# Nanobody substitutions at a helical site on a PadR-family protein

The target was a transcription regulator PadR N-terminal domain-containing protein from the Terrabacteria group. The site was a mostly helical surface formed by segments from both ends of its chain.

Target sequence: MDSQLKRGLVEYCVLANLAEGDSYGYEIVKSISKLMPITESTLYPILKRLEQQQKVKTYSKEHNGRLRKYYRITGEGRNSIADFLVSWGEVEKIHQYIKGSVENG

Starting nanobody (VHH) sequence: EVQLVESGGGVVQPGGSLRLSCAASGFTISTSAMYWYRQAAGIERELIAYIYITGNTFYVDSVKGRFTISRDNSENTMYLQMNSLRAEDTGLYYCAKQSLLQRFLGLPRIWGQGTLVTVSS

A model of the two together, with the target as the first chain:
Amino acid sequence: MDSQLKRGLVEYCVLANLAEGDSYGYEIVKSISKLMPITESTLYPILKRLEQQQKVKTYSKEHNGRLRKYYRITGEGRNSIADFLVSWGEVEKIHQYIKGSVENG
Amino acid sequence: EVQLVESGGGVVQPGGSLRLSCAASGFTISTSAMYWYRQAAGIERELIAYIYITGNTFYVDSVKGRFTISRDNSENTMYLQMNSLRAEDTGLYYCAKQSLLQRFLGLPRIWGQGTLVTVSS
């Protein structure tokens, strides 16, 4: 998968994961890696950008005697997911066009 | 050809109001996320607001509560209503278009030419 497309999709996967509950970096990597391989080095710039865009918020919470940075989705983050789902319809139309051309050919 | 043309800029006193327009051609405005940016002298262009295809909006903190983004699909035009204007709102205001597909294909954002807003202090 093209790296630009992958980064775009990972961003929405992160938001969707957080829509199910607050989480932290390692847990997010583990969850998203079920769909596509990512690393913490790929994830953290994405999380930083999402926080800057006010799509997630952060807070600290004790975990096993250490403070961990937790992420929580915001209303803007949820709006971003909704916009993605509607916008994906454009991509689906293109996919169906291509599929039809190959299968009917 | 896809084009965006901003208008409605001008000189206004602090506390005043202006309504900016972004007229779109070459695409249907409701099929893309639309953005407002501004650029003060000597700084990089900064995002101030956007409206999603869904109609959901976002505002940066410095304009939240004072600026309202909207669109009129029948006129293929986006608007920015700016109230309670301050000296720091002075700058060149741009609208921009970036759909999900543009983003994923690495296509550049499409910009208008800008409209100047001056708030005299």
């Amino acid at each position: 998968m093209d790296s630009q497309l992958k980064r775009g999709l990972v961003e929405y996967c992160v938001l969707a994961n957080l829509a199910e509950g607050d989480s932290y970096g390692y847990e997010i990597v583990k969850s998203i890696s079920k769909l596509m391989p990512i690393t913490e080095s790929t994830l953290y710039p994405i999380l930083k950008r999402l926080e800057q865009q006010q799509k997630v918020k952060t807070y600290s919470k004790e975990h096993n005697g250490r403070l961990r940075k937790y992420y929580r989705i915001t209303g803007e983050g949820r709006n971003s997911i909704a916009d993605f789902l509607v916008s994906w319809g454009e991509v689906e139309k293109i996919h169906q066009y291509i599929k039809g051309s190959v299968e009917n050919g | 050809e896809v084009q965006l043309v901003e208008s409605g800029g001008g000189v206004v006193q602090p506390g005043g109001s202006l309504r900016l327009s972004c007229a779109a051609s070459g695409f249907t405005i409701s099929t893309s996320a639309m953005y407002w940016y501004r650029q003060a002298a000597g700084i990089e262009r900064e995002l101030i607001a956007y409206i999603y295809i869904t109609g959901n909006t976002f505002y940066v903190d410095s304009v939240k509560g004072r600026f309202t983004i909207s669109r009129d699909n029948s006129e293929n035009t986006m608007y920015l209503q700016m109230n309670s204007l301050r000296a720091e709102d002075t700058g060149l205001y741009y609208c921009a278009k970036q759909s999900l597909l543009q983003r994923f294909l690495g296509l550049p954002r499409i910009w208008g030419q800008g409209t100047l807003v001056t708030v005299s202090s």

All structures and binding changes were computed with a model, and none was measured. Numbering runs sequentially along each chain and follows no antibody scheme.

In the starting design, the binder's CDR2 lay against a largely polar stretch that included target E76, N79 and D83, while CDR3 covered a hydrophobic patch around target L5, L9, Y12 and F84. Each mutant was made from the best binder so far, called the parent.

## Y52->H and I53->Q

With Y52->H and I53->Q, the nanobody was predicted to bind more weakly. In the parent, Y52 hydrogen-bonded to target E76, and I53 bonded through its backbone to target D83 while resting on S87. The mutant could not be placed reliably. Histidine may have lacked tyrosine's reach, or glutamine may have been too polar.

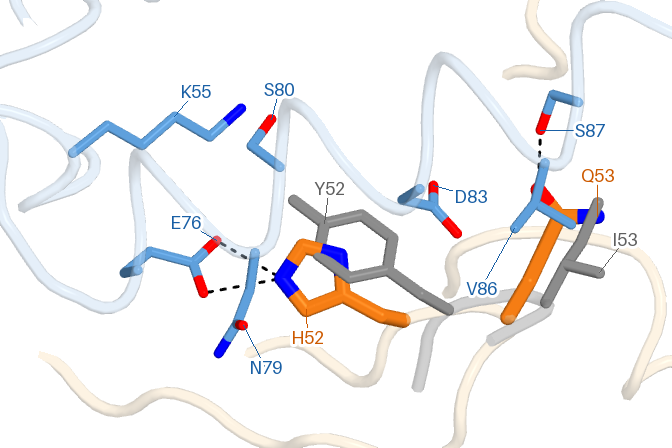
Y52->H and I53->Q near target E76, D83 and S87, with old side chains in gray, new ones in orange and target residues in blue. These views use one predicted model apiece and draw its polar contacts as dashes; some don't hold up in repeat predictions, and the text doesn't count them.

## Y50->R and I53->S

Y50->R with I53->S gave a poorer predicted binder. Parent Y50 had lain against target E76 and hydrogen-bonded to it. Arginine could in principle pair with that carboxylate, but no dependable pose emerged. Losing either the ring or the nonpolar bulk of binder I53 may have been responsible.

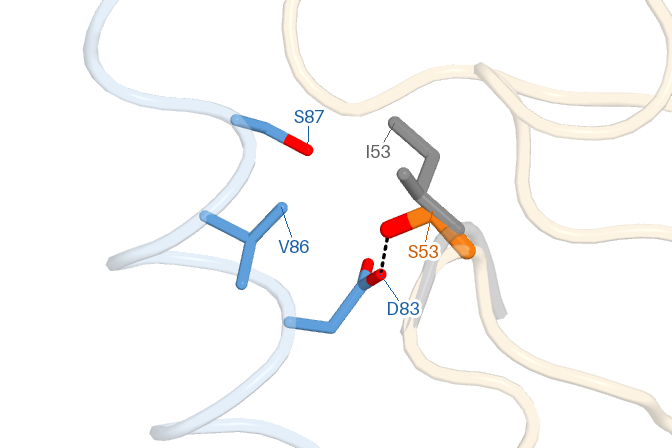
I53->S beside target D83, V86 and S87.

## F58->Y and F104->L

After F58->Y and F104->L, the modelled interaction got stronger, and this mutant became the parent. Binder Y58 still met target E76 but no longer Q54. L104 retained target L5, G8, L9 and Y12 while giving up F84, and binder R103 gained a salt bridge to target D83. The smaller leucine may have let CDR3 settle into that pairing, although neither substitution was tested alone.

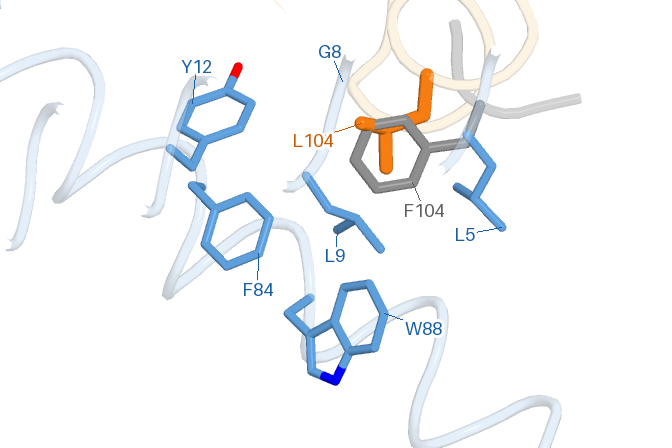
F104->L among target L5, G8, L9, Y12 and F84.

## N56->L and L104->T

The mutant carrying N56->L and L104->T was expected to be a much weaker binder. Its placement was uncertain. Leucine's side chain cannot reproduce the hydrogen bond from binder N56 to target N79, and short, polar threonine was probably a poor cover for target L5, G8, L9 and Y12.

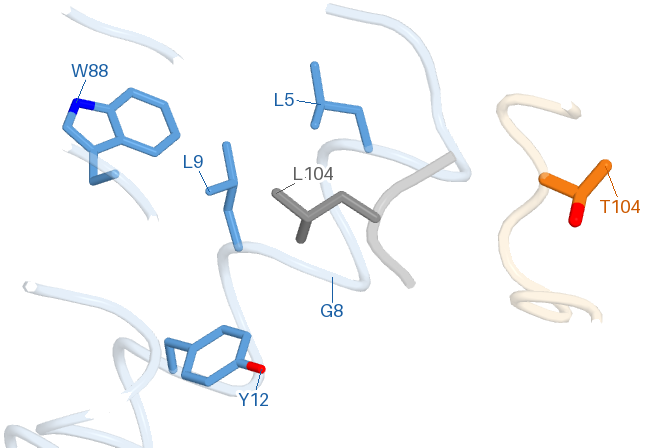
L104->T, laid onto the parent's pose, with target L5, G8, L9 and Y12.

## Y52->Q and L100->E

Y52->Q and L100->E made the nanobody far less likely to bind, by the model. No trustworthy structure resulted. Parent L100 had nestled against target Y12, F84, S87 and W88, where burying a charge would probably be costly. The other substitution removed the ring that lay across target N79, S80 and D83.

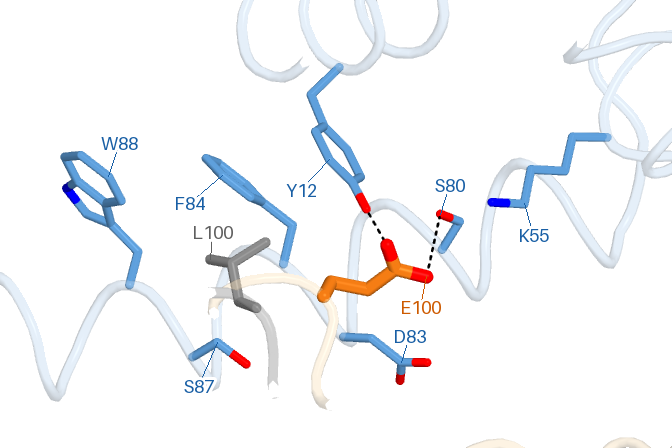
L100->E near target Y12, F84, S87 and W88.

## L101->S and G106->D

Combining L101->S with G106->D weakened the modelled interaction sharply and left the pose unresolved. In the parent, L101 touched target V91 and G106 only grazed target Q4. Serine may have forfeited a hydrophobic contact, while aspartate may have crowded or strained the loop.

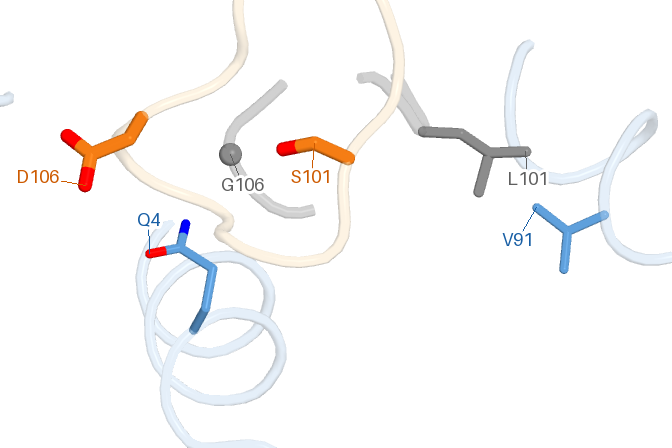
L101->S and G106->D, superimposed on the parent's pose, with target Q4 and V91.

## N56->S and R109->P

The N56->S and R109->P mutant was predicted to bind more tightly, and both substitutions were carried forward. Binder S56 stayed against target N79 without the former hydrogen bond, and L100 lost contact with target W88. Neither arginine nor proline at binder position 109 engaged the target consistently. The contacts did not explain the gain, though proline may have stiffened CDR3.

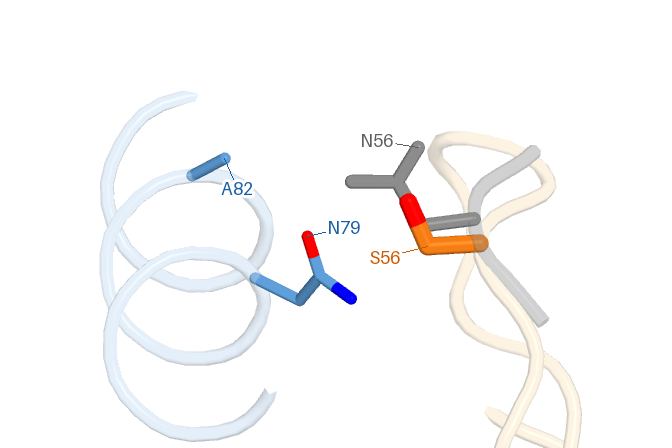
N56->S next to target N79 and A82.

## Y52->T and Y58->F

Y52->T together with Y58->F produced a far poorer predicted binder, with no well-defined pose. Both parent tyrosines had made hydrogen bonds, Y52 to target E76 and Y58, in this parent, to target Q54. Threonine was probably too short to preserve the first, and phenylalanine lacks the hydroxyl for the second.

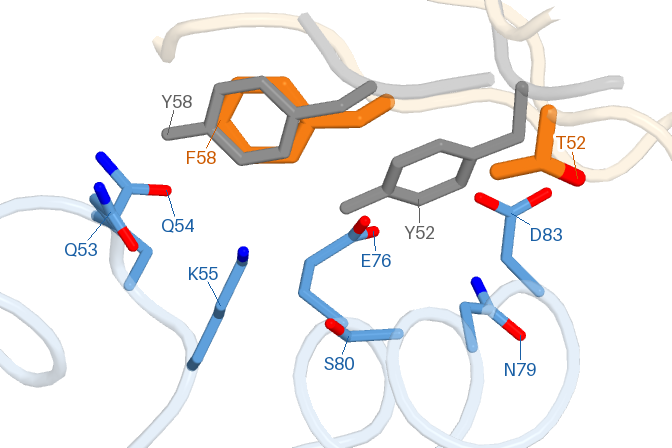
Y52->T and Y58->F with target Q54, E76, N79, S80 and D83.

## I53->V and Y58->F

Pairing I53->V with Y58->F yielded a better predicted binder, which became the parent. V53 kept the backbone hydrogen bond to target D83, and its packing moved from target V86 and S87 to D83 and V86. F58 lost the hydrogen bond to target Q54 but lay against both Q54 and E76. That hydroxyl thus appeared dispensable, pointing to Y52->T as the likelier problem in the preceding mutant.

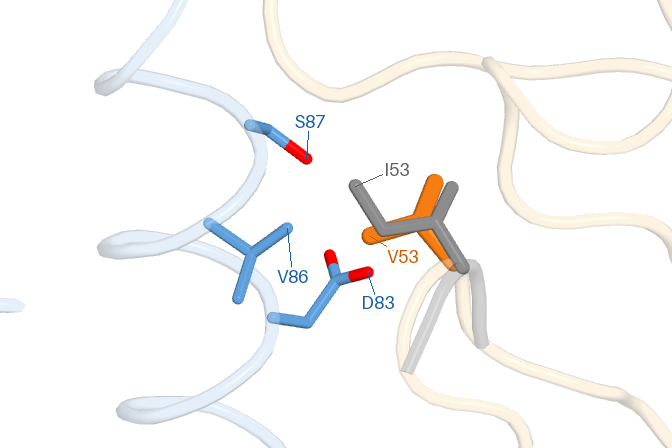
I53->V beside target D83, V86 and S87.

## V53->P and L105->F

V53->P and L105->F left the modelled interaction about the same, and the parent was retained. Proline, which has no backbone NH, lost the hydrogen bond and only brushed target D83 and S87. Binder F105 remained peripheral, skimming target L5 as well as Q4. The contacts did not show why losing the bond carried no net cost.

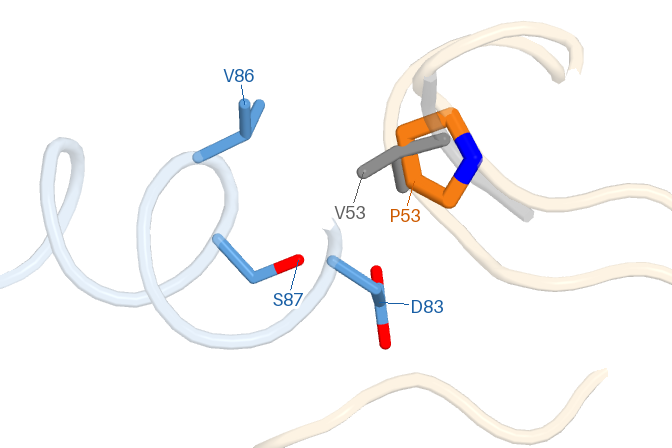
V53->P near target D83, V86 and S87.

## Y52->K and L104->T

With Y52->K and L104->T, the nanobody was predicted to bind far more weakly. The model found no convincing arrangement. Lysine complements target E76 and D83 in charge, but lacks the flat ring that lay on this helix. Threonine again reduced the nonpolar surface available to target L5 and L9, so either substitution could have contributed.

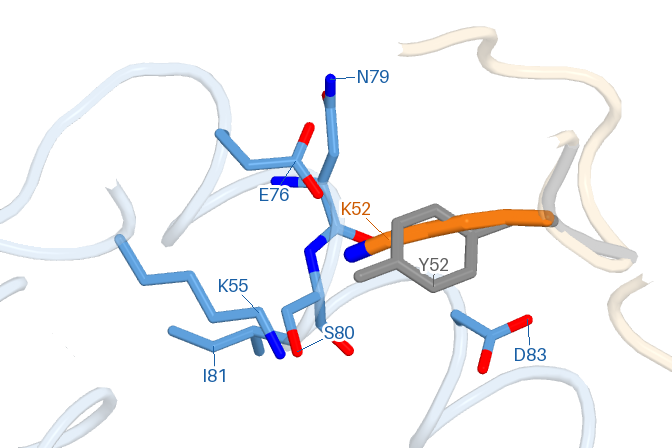
Y52->K, overlaid on the parent's pose, with target E76, N79, S80 and D83.

## Y50->F and L104->F

The Y50->F and L104->F mutant was much less likely to bind, by the model. Without its hydroxyl, binder F50 lost the hydrogen bond to target E76 and scarcely reached that residue. F104 regained target F84, and Y52 added packing against target E76. These additions apparently could not offset the missing bond, or the larger ring at 104 was itself a liability.

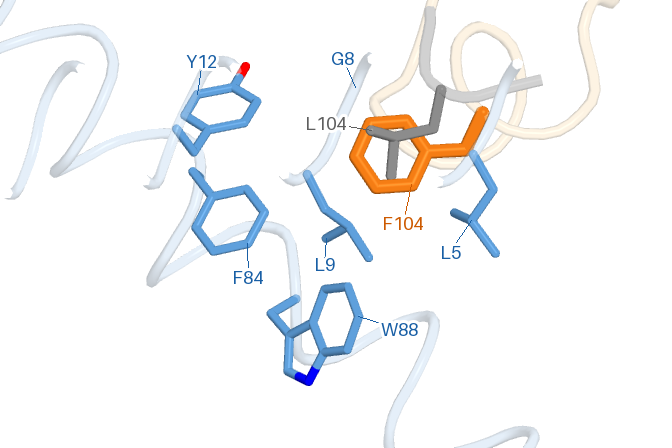
L104->F among target L5, G8, L9, Y12 and F84.

## T54->V and L100->F

Under T54->V and L100->F, the modelled interaction became much weaker, and the binder's position was unclear. Parent T54 had sat against target A82 and V86, and valine offers a similar shape without the hydroxyl. That polarity may have mattered, or phenylalanine may have been too bulky beside target Y12, F84 and S87.

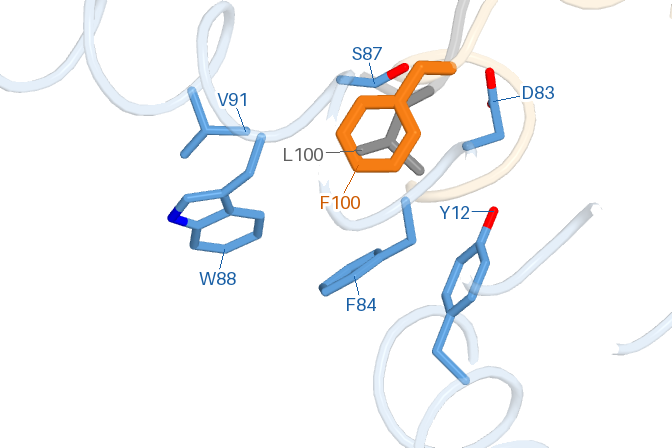
L100->F with target Y12, F84, S87 and W88.

## T54->W and G106->Y

Introducing T54->W and G106->Y gave what was expected to be a far weaker binder. Both substitutions put large aromatics in place of small residues, one by target A82 and V86 and the other near target Q4. Crowding was a plausible cause, but the pose was too uncertain to confirm it.

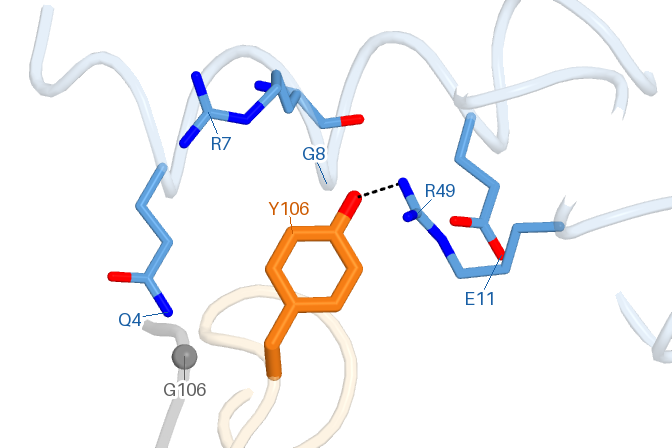
G106->Y near target Q4, R7, G8 and E11.

## T54->I and F58->M

T54->I plus F58->M made a much poorer predicted binder. Binder I54 added target D83 to its contacts with A82 and V86, while neighboring V53 lost target V86. M58 met target Q54 and E76 as phenylalanine had. These modest changes did not readily explain so large a loss, though a nonpolar group beside the target's aspartate or the missing ring may have contributed.

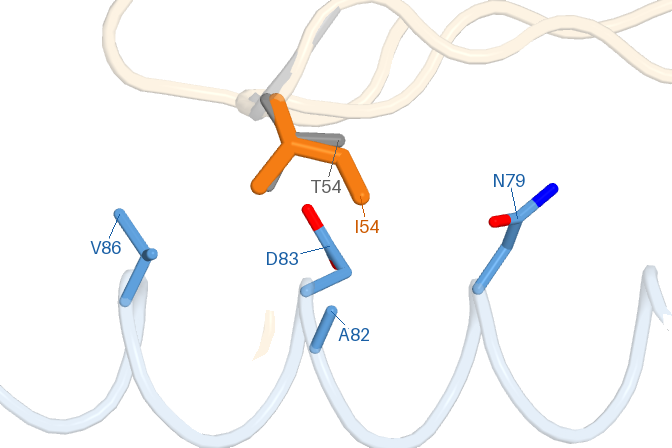
T54->I beside target N79, A82, D83 and V86.

## V53->A and F58->L

V53->A and F58->L greatly weakened the modelled interaction. The binder shifted, leaving A53 in marginal contact with target E90 and L58 against target A82. Binder Y50 and Y52 lost their hydrogen bonds to target E76. Instead, Y35 and Y52 bonded to target D83, with Y50 resting against it. The smaller side chains may have failed to hold CDR2 in register.

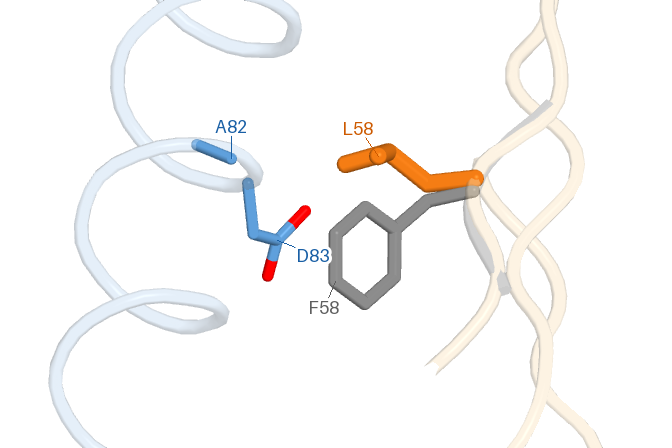
F58->L with target A82 and D83, the parent laid onto the new pose.

## T54->V and L104->F

The combination of T54->V and L104->F was predicted to bind much more weakly. No reliable pose showed what became of the parent's contacts with target A82 and V86 or the patch around target L9. Each substitution had already appeared in a much poorer mutant, consistent with a preference for threonine at 54 and leucine at 104, but neither was isolated.

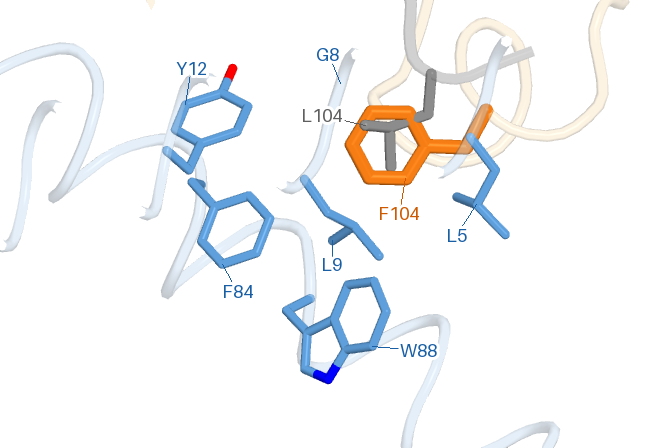
L104->F near target L5, L9, Y12, F84 and W88.

## F58->Y and G106->L

With F58->Y and G106->L, binding became far less likely, by the model. Y58 kept target E76 but lost Q54, and L106 now pressed against target Q4. Because earlier parents had accommodated Y58, replacing glycine was the more probable cause, perhaps through restricting the CDR3 backbone.

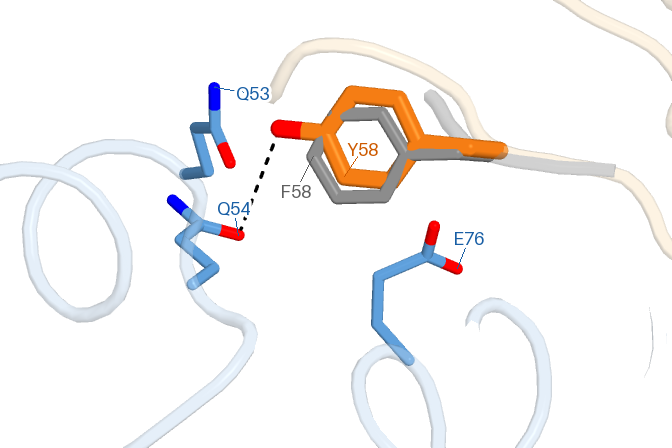
F58->Y beside target Q53, Q54 and E76.

## A33->I and R103->P

The A33->I and R103->P mutant was expected to be a much weaker binder, and it could not be positioned with confidence. Proline removed the charge that paired with target D83 and may also have distorted CDR3. Binder A33 in CDR1 had no persistent target contact, so any effect of isoleucine may have been indirect.

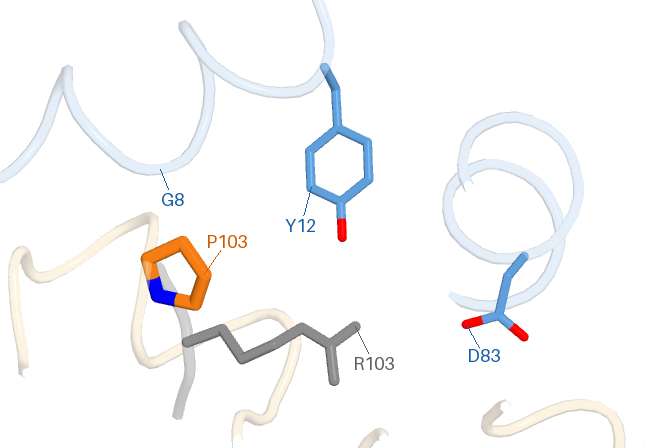
R103->P with target G8, Y12 and D83.

## The design carrying I53->V, N56->S, F104->L and R109->P

The best design overall carried I53->V, N56->S, F104->L and R109->P, with position 58 returned to phenylalanine. It was predicted to bind far more tightly than the start, and its interface was modelled with moderate confidence.

Final sequence: EVQLVESGGGVVQPGGSLRLSCAASGFTISTSAMYWYRQAAGIERELIAYIYVTGSTFYVDSVKGRFTISRDNSENTMYLQMNSLRAEDTGLYYCAKQSLLQRLLGLPPIWGQGTLVTVSS

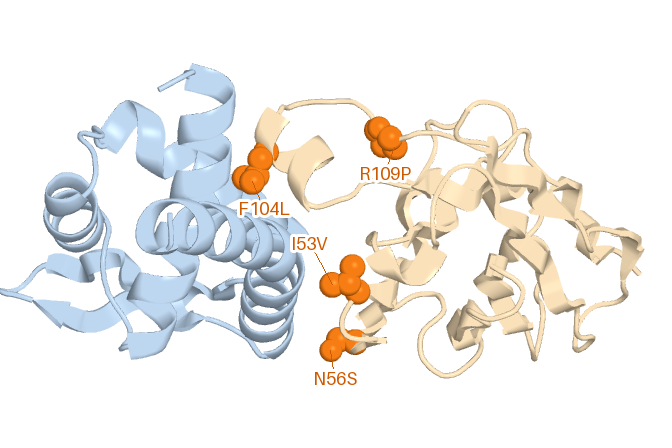
The final complex, with the target in pale blue, the binder in pale orange and side chains that differ from the start as orange spheres.

## What the predictions favored

Because substitutions came in pairs, preferences at single positions remained inferences. On the CDR2 side, the predictions favored tyrosines at 50 and 52, supplying both rings for packing and hydroxyls for target E76. Around them, they favored compact residues along the helix: V53 at target D83 and V86, T54 at target A82 and V86, and S56 at target N79. An aromatic at 58 suited target Q54 and E76.

In CDR3, they favored medium-sized aliphatic side chains, with L100 against target Y12, F84 and S87, and L104 against target L5, G8, L9 and Y12. Binder R103 supplied a positive charge for target D83, while G106 and P109 may have supported the loop's shape.

The predictions argued against replacing binder Y50, Y52 or R103, putting polar or aromatic residues at 100 and 104, making 54 more hydrophobic or bulky, removing the ring at 58, and adding a side chain at 106.